# Designing a minibinder for a Rhodospirillales ABM domain

How does a binder fit a surface that is acidic, basic and oily all at once? On this ABM domain-containing protein from Rhodospirillales, helices mix glutamates with hydrophobic side chains, while strands contribute arginines. Covering those charges displaces water, a cost that the binder's own chemistry has to repay.

Target sequence: MQTTTPTGTLAFTVTWEAKPGEVPALTEIVRRFLPLARQESGTQLLTVQQDAADPGKFLFYEIFDDEAAFAAHQEMPHFRELILEQALPRLLKRERTRYTPL

Starting binder, 90 residues: MSDRELAEAFVAELRRRVRERKAAGELDDAAMGRIAEEVVEEFGLDRRQVALAVDLVEYHDAEDGDPAEFRRLMRRLAERFREARERRAR

Predicted starting complex, target first:
Amino acid sequence: MQTTTPTGTLAFTVTWEAKPGEVPALTEIVRRFLPLARQESGTQLLTVQQDAADPGKFLFYEIFDDEAAFAAHQEMPHFRELILEQALPRLLKRERTRYTPL
Amino acid sequence: MSDRELAEAFVAELRRRVRERKAAGELDDAAMGRIAEEVVEEFGLDRRQVALAVDLVEYHDAEDGDPAEFRRLMRRLAERFREARERRAR
């Protein structure tokens, strides 16, 4: 039996480092964002964790069906409203890394 | 101007504004967001494209960035210009 990830599937990690004092707001933003993002038809997986020793460090692991699904994800009103307008100004650093699913 | 040439001009303008803020010591994530919003509007794209603009700036500023990912973002940008042009023609 052959099990392979479909061609075009995208996987990312995203890391955030919070500005001082911003962890409570960022945590609430993420809690509002996740259910909206998870319901997008092209989102296969979206998980988020805080570092056990430093809650100001967040790790997202994300899998999308293809490039179009990822574009649609970034174009959602909740992405602009919660991530770009609210979360981004509260971050010292944000980094996204692309992976090839096995 | 072709959709590809518009995409190239868009990125060039983003880079120009980011370089100016960086040289002045005034670049942070809020400034980057404002630049992205301004350029998206000035080039006639829907404001939902601000995330794409932010990504294009971030990938340009990373010398060790993924050239394939930058090319994918540029293709998306050109497609969004094509769609905007087609909407205006209706």

All structures and binding effects here are computed, not measured. Each mutant is built from and compared with the working design, the best binder so far.

## p.Arg48Ser and p.Ala51Gly

What do smaller residues do in helix 3 and the loop before it?

Prediction: The pair is expected to hurt. Binder Ser48 keeps arginine's contact with target Glu75, but Gly51 loses alanine's packing against target Gln74 and Phe79 and only grazes Leu84. The missing methyl may matter.

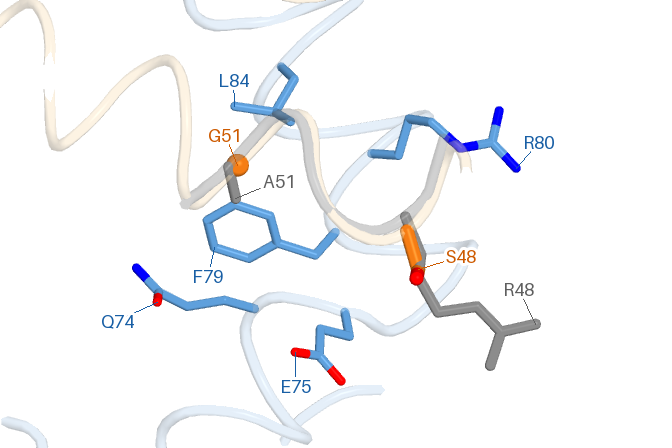
p.Arg48Ser and p.Ala51Gly, with old side chains gray, new ones orange, and target residues including Gln74, Glu75 and Phe79 blue. The close-ups each come from a single predicted structure, whose polar contacts are dashed; the discussion ignores those that don't recur across predictions.

## p.Arg47Leu, p.Ala51Lys and p.Arg72Ile

What if two arginines turn hydrophobic and helix 3 gains a lysine?

Prediction: The mutant scores far below the start. Originally, binder Arg47 meets target Arg80, Ala51 sits against target Phe79, and Arg72 pairs with target Glu67. The mutant cannot be placed reliably, so crowding by lysine is only a guess.

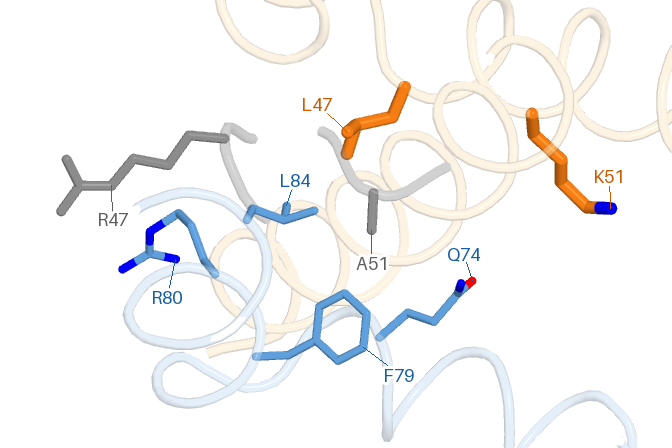
p.Ala51Lys and p.Arg47Leu overlaid on the earlier pose, with target Gln74, Phe79 and Arg80.

## p.Met32Lys and p.Arg47Pro

How do a helix 2 lysine and a loop proline fare?

Prediction: The modelled interface improves greatly, and this becomes the working design. Binder position 32 has no lasting target contact either way. Pro47 merely brushes target Arg80, where arginine presses one positive charge against another. Relieved repulsion is plausible, though neither mutation is tested alone.

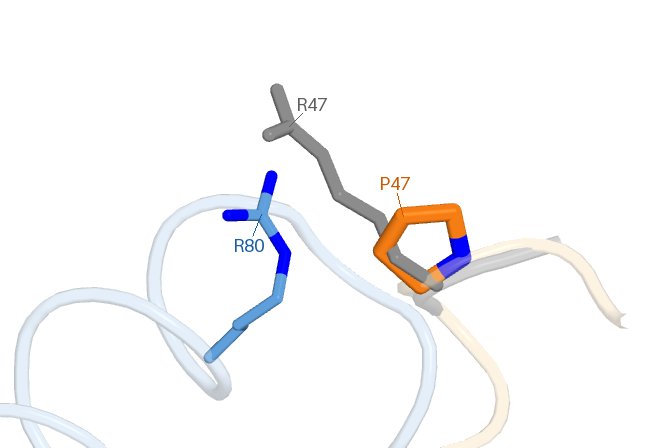
p.Arg47Pro with target Arg80.

## p.Asp28Tyr, p.Asp55Glu and p.Arg80Leu

What comes of a loop tyrosine, a longer helix 3 acid and a helix 4 leucine?

Prediction: They are expected to hurt badly. In the working design, Asp28 makes no steady contact, Asp55 engages target Gln74 and Arg96, and binder Arg80 pairs with target Glu75. Disturbing these polar links may be why no dependable pose emerges.

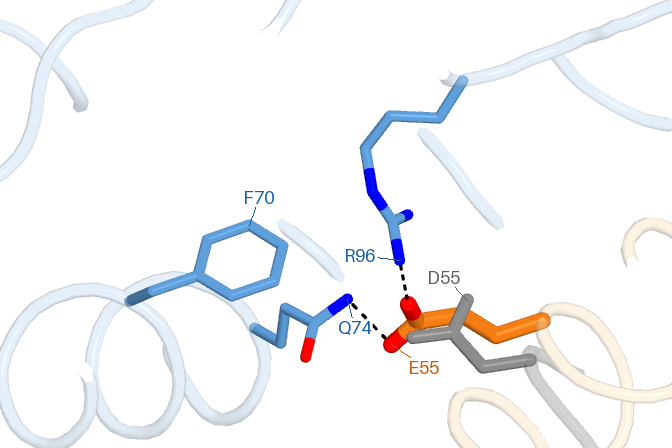
p.Asp55Glu with target Phe70, Gln74 and Arg96.

## p.Gln49Lys and p.Arg76Ser

Can a positive charge move from helix 4 to the loop?

Prediction: The modelled interface deteriorates sharply, leaving the binder's placement uncertain. Both replaced residues form hydrogen bonds, Gln49 to target Glu75 and Arg76 to target Gln74, which the substitutes may fail to reproduce.

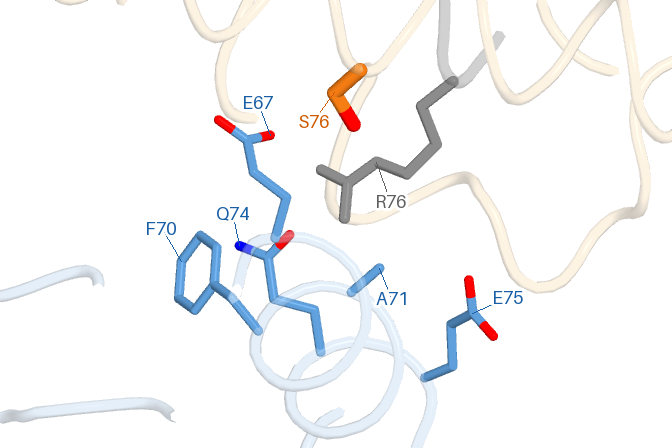
p.Arg76Ser with target Ala71 and Gln74.

## p.Arg48Glu, p.Glu58Lys and p.Arg72Asn

What happens when two charges reverse and another disappears?

Prediction: This mutant scores far below the working design and has no trustworthy pose. Beforehand, binder Arg48 touches target Glu75, while Glu58 and Arg72 form salt bridges with target Arg94 and Glu67, respectively. Lys58 on helix 3 could repel that arginine.

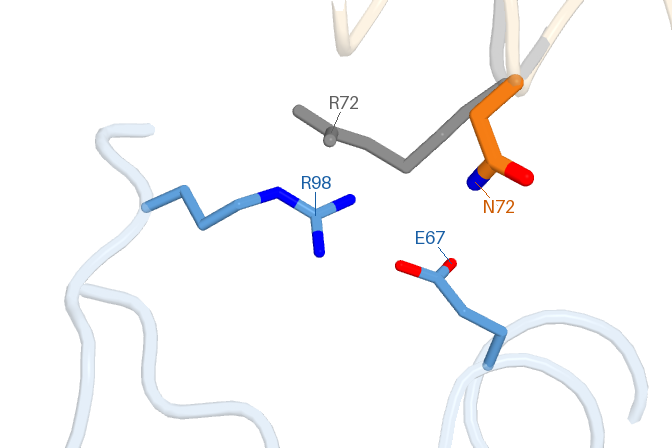
p.Arg72Asn overlaid on the earlier pose, with target Glu67 and Arg98.

## p.Gly33Leu, p.Arg48Ser and p.Val50Thr

How does a helix 2 leucine combine with two small hydroxyl-bearing residues?

Prediction: The combination is expected to help, and all three mutations carry forward. Binder Leu33 reaches target Leu84, where glycine makes no steady contact. Ser48 and Thr50 preserve packing against target Glu75 and Leu84, respectively. Added hydrophobic burial may explain the shared gain.

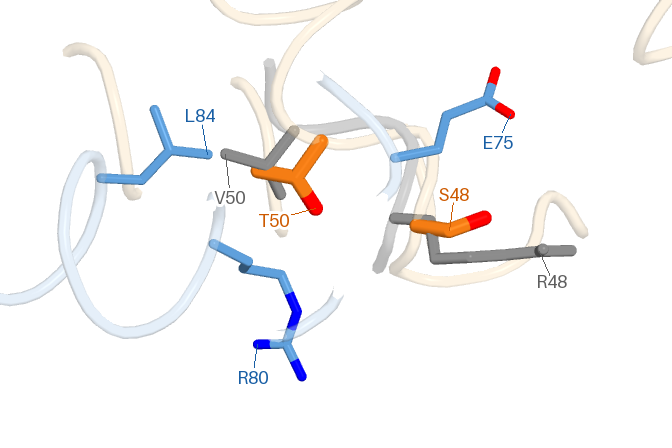
p.Arg48Ser and p.Val50Thr with target Glu75, Arg80 and Leu84.

## p.Ala51Ser, p.Arg72Asp and p.Arg76Leu

What if helix 3 gains a hydroxyl while helix 4 trades two arginines?

Prediction: The modelled interface deteriorates severely, and no reliable arrangement emerges. Binder Ala51 and Arg76 previously meet target Gln74, and Arg72 lies against target Arg98. Leucine cannot supply Arg76's side-chain hydrogen bond, one possible cause.

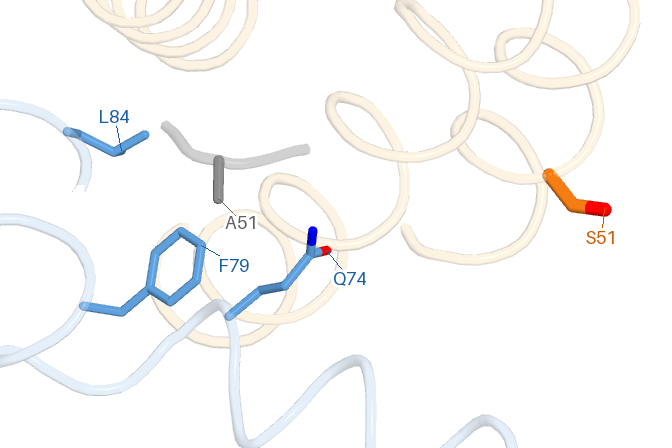
p.Ala51Ser overlaid on the earlier pose, with target Gln74, Phe79 and Leu84.

## p.Ser48Thr and p.Gln49Asn

Do conservative loop substitutions matter?

Prediction: These score below the working design. Binder Thr48 still rests against target Glu75, but Asn49 loses glutamine's hydrogen bond and packing there. Its amide, one methylene shorter, probably falls short.

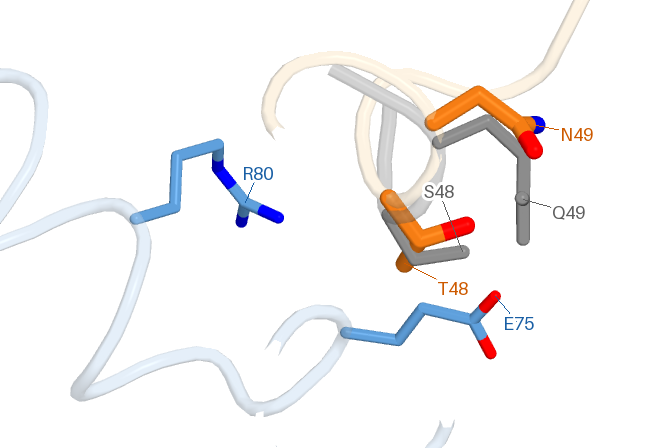
p.Ser48Thr and p.Gln49Asn with target Glu75 and Arg80.

## p.Glu69Asp and p.Arg80His

How does helix 4 respond to shorter side chains?

Prediction: They are expected to hurt considerably. Binder Asp69 loses glutamate's salt bridges to target Arg96 and Arg98, and His80 offers target Glu75 a hydrogen bond in place of a salt bridge. Reach and charge may both contribute.

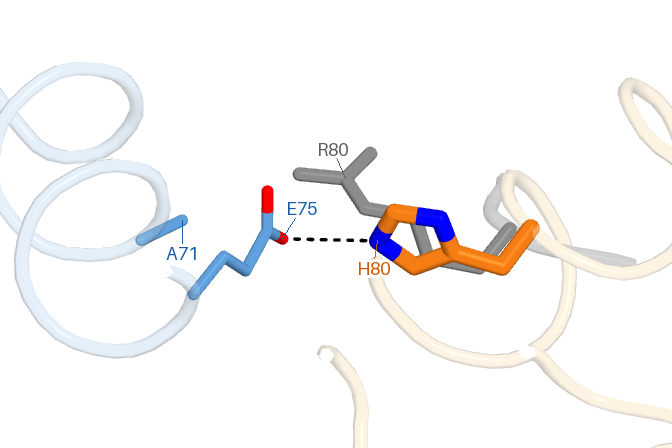
p.Arg80His with target Ala71 and Glu75.

## p.Gln49Asn and p.Arg72His

What does the loop asparagine do alongside a helix 4 histidine?

Prediction: The modelled interface deteriorates. Binder His72 stays against target Arg98 without arginine's like charge, but Asn49 scarcely reaches target Glu75. The lost hydrogen bond is again a suspect.

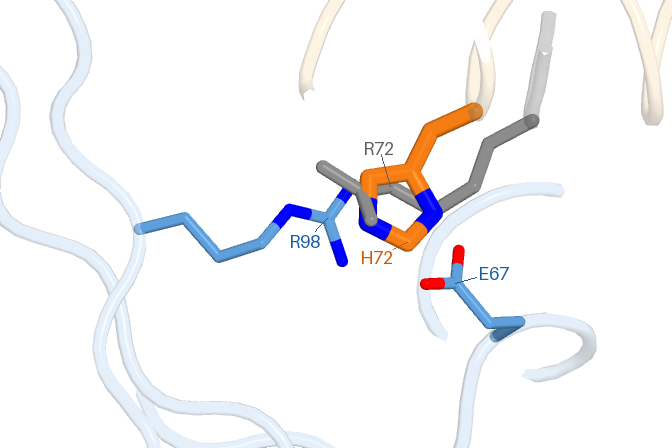
p.Arg72His with target Glu67 and Arg98.

## p.Leu33Phe, p.Glu58Met and p.Glu69Asp

What follows from more hydrophobic bulk and a shorter acid?

Prediction: The mutant scores below the working design. Binder Phe33 extends its packing from target Leu84 to Glu85, and Met58 meets target Leu88. However, positions 58 and 69 lose their salt bridges to the target's strand arginines, which apparently outweighs the extra packing.

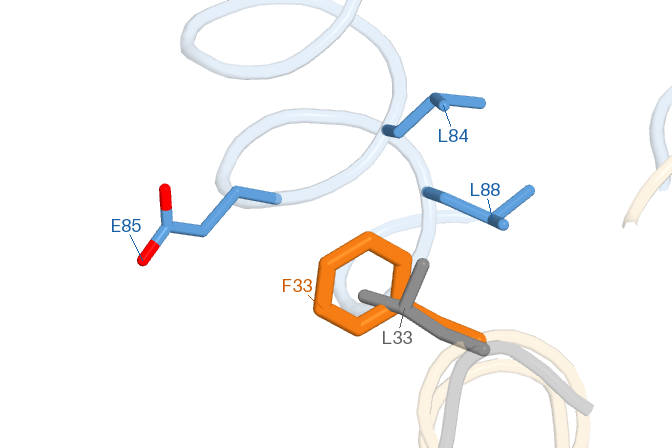
p.Leu33Phe with target Leu84, Glu85 and Leu88.

## p.Gln49Trp, p.Ala51His and p.Arg76Gln

How do rings around the start of helix 3 fare with a helix 4 glutamine?

Prediction: Together they are expected to hurt greatly. Binder His51 hydrogen-bonds to target Gln74, but positions 55 and 76 stop doing so. Trp49 loses target Glu75, and binder Glu69 loses target Arg98, suggesting that the interface shifts more widely.

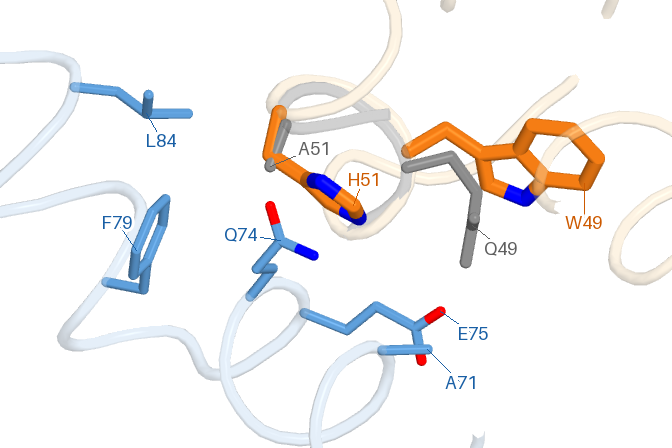
p.Ala51His and p.Gln49Trp with target Gln74, Glu75 and Phe79.

## p.Asp29Glu, p.Leu33Phe and p.Asp55Phe

What about larger side chains on helices 2 and 3?

Prediction: The modelled interface deteriorates. Binder Glu29 gains a salt bridge to target Arg94, and Phe33 packs more broadly. Phe55 lies against target Gln74 and Phe79 but gives up aspartate's hydrogen bond and its pairing with target Arg96, perhaps the greater cost.

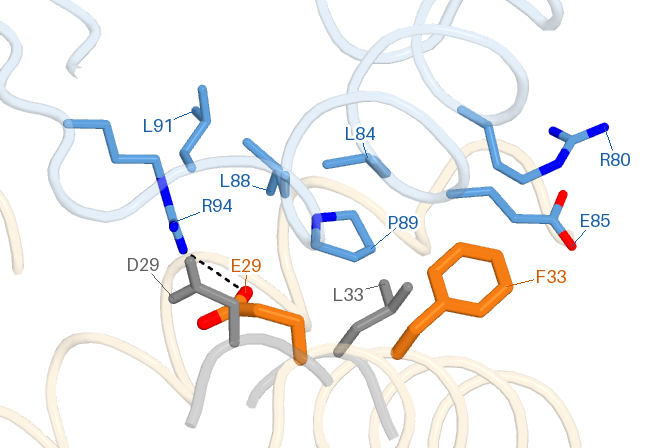
p.Leu33Phe and p.Asp29Glu with target Leu84, Leu88 and Arg94.

## p.Asp29Asn and p.Asp46Pro

What happens when aspartates in helix 2 and the following loop turn neutral?

Prediction: This mutant scores above the working design and replaces it. Binder Asn29 keeps its packing against target Leu88 and adds hydrogen bonds to the backbone of Leu88 and Leu91. An amide can donate such bonds, unlike a carboxylate. Position 46 has no steady target contact before or after, but proline might contribute by stiffening the loop.

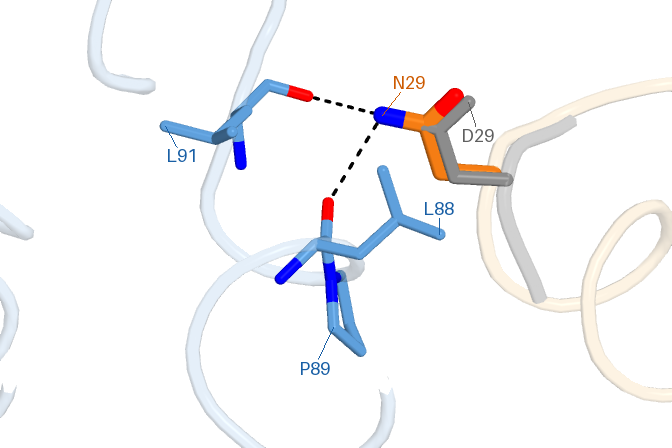
p.Asp29Asn with target Leu88, Pro89 and Leu91.

## p.Ala51Tyr, p.Asp55Trp and p.Arg72Lys

How do helix 3 aromatics combine with a helix 4 lysine?

Prediction: The set is expected to hurt. Binder Tyr51 hydrogen-bonds to target Glu75 and Lys72 pairs with target Glu67. Yet Tyr51 leaves target Phe79, Trp55 forfeits the salt bridge to target Arg96, and binder Glu69 and Arg76 also lose polar links. The losses seem to dominate.

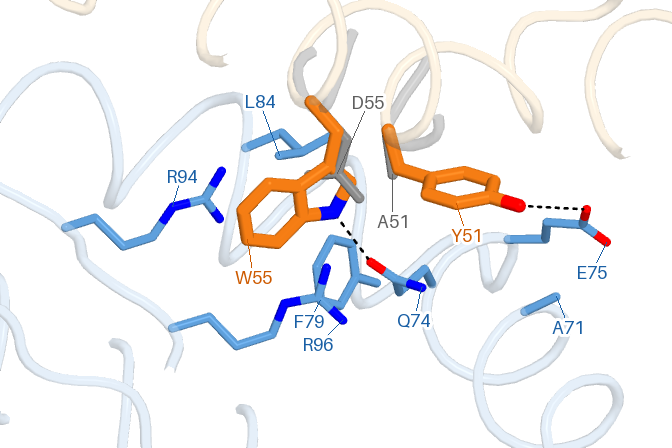
p.Ala51Tyr and p.Asp55Trp with target Gln74, Glu75, Phe79 and Arg96.

## p.Ser48Ala and p.Arg72Leu

Can these loop and helix 4 positions be nonpolar?

Prediction: The mutant scores about level and is not kept. Binder Ala48 retains contact with target Glu75, while Leu72 only skims target Glu67 and Arg98. Lost packing and relieved repulsion may cancel.

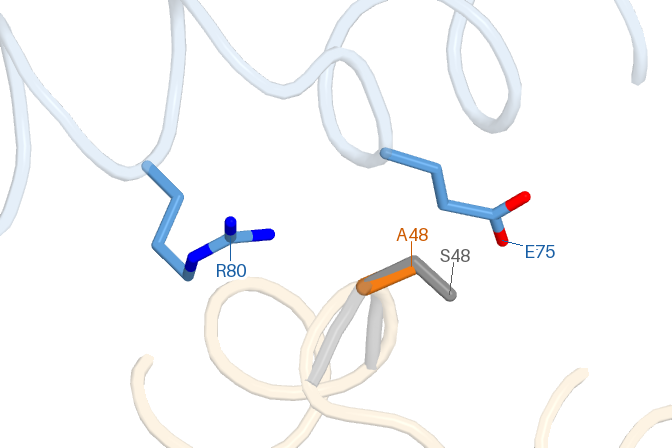
p.Ser48Ala with target Glu75 and Arg80.

## p.Ser48Glu and p.Ala51Ser

What do a loop acid and a helix 3 hydroxyl change?

Prediction: Little difference is expected, so the working design stays. Binder Glu48 still touches target Glu75. Ser51 preserves alanine's packing and adds a hydrogen bond to the backbone of target Gln74, suggesting that serine is small enough to fit.

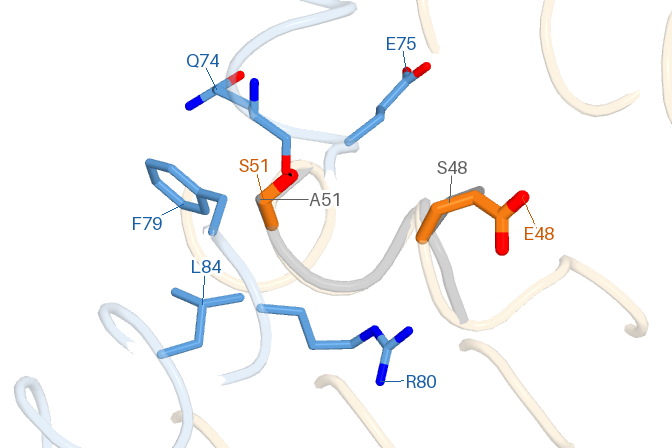
p.Ala51Ser and p.Ser48Glu with target Gln74, Glu75 and Phe79.

## p.Glu37Arg and p.Ser48Asp

What if a helix 2 charge reverses while the loop gains an aspartate?

Prediction: The modelled interface holds roughly steady, and neither mutation is adopted. Binder Arg37 removes a like-charge pairing with target Glu85 but hardly touches it, while Asp48 creates one with target Glu75. These effects may offset each other.

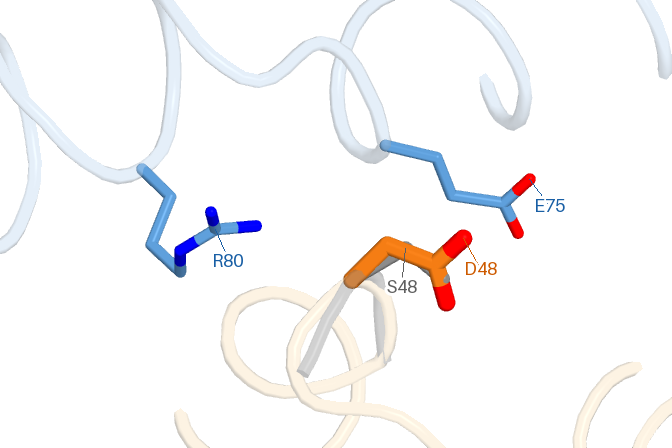
p.Ser48Asp with target Glu75 and Arg80.

## The final design

The best design carries p.Asp29Asn, p.Met32Lys, p.Gly33Leu, p.Asp46Pro, p.Arg47Pro, p.Arg48Ser and p.Val50Thr. It scores far above the start, with a confidently predicted interface.

Final sequence: MSDRELAEAFVAELRRRVRERKAAGELDNAAKLRIAEEVVEEFGLPPSQTALAVDLVEYHDAEDGDPAEFRRLMRRLAERFREARERRAR

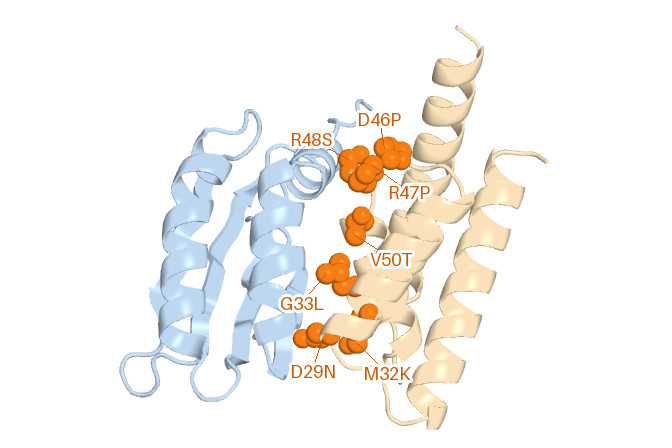
The final complex, with the target pale blue, the binder pale orange and mutated side chains as orange spheres.

## What this target wants

The predictions favor binder acids that reach the target's strand arginines: Asp55 to Arg96, Glu58 to Arg94, and Glu69 to Arg96 and Arg98. They also favor keeping binder Gln49 and Arg80 on target Glu75, and binder Asp55 and Arg76 hydrogen-bonded to target Gln74.

Around this polar network, the preferred binder has a small alanine or serine at 51 against target Phe79, Leu33 and Thr50 against target Leu84, an amide at 29 for the target backbone, and an uncharged proline at 47 beside target Arg80. Binder position 48 tolerates varied side chains.

Because the mutations come in groups, these individual roles are inferences. Still, the predictions argue against bulk at binder position 51, shorter side chains at 49 or 69, and trading the salt bridges to the target's arginines for hydrophobic packing.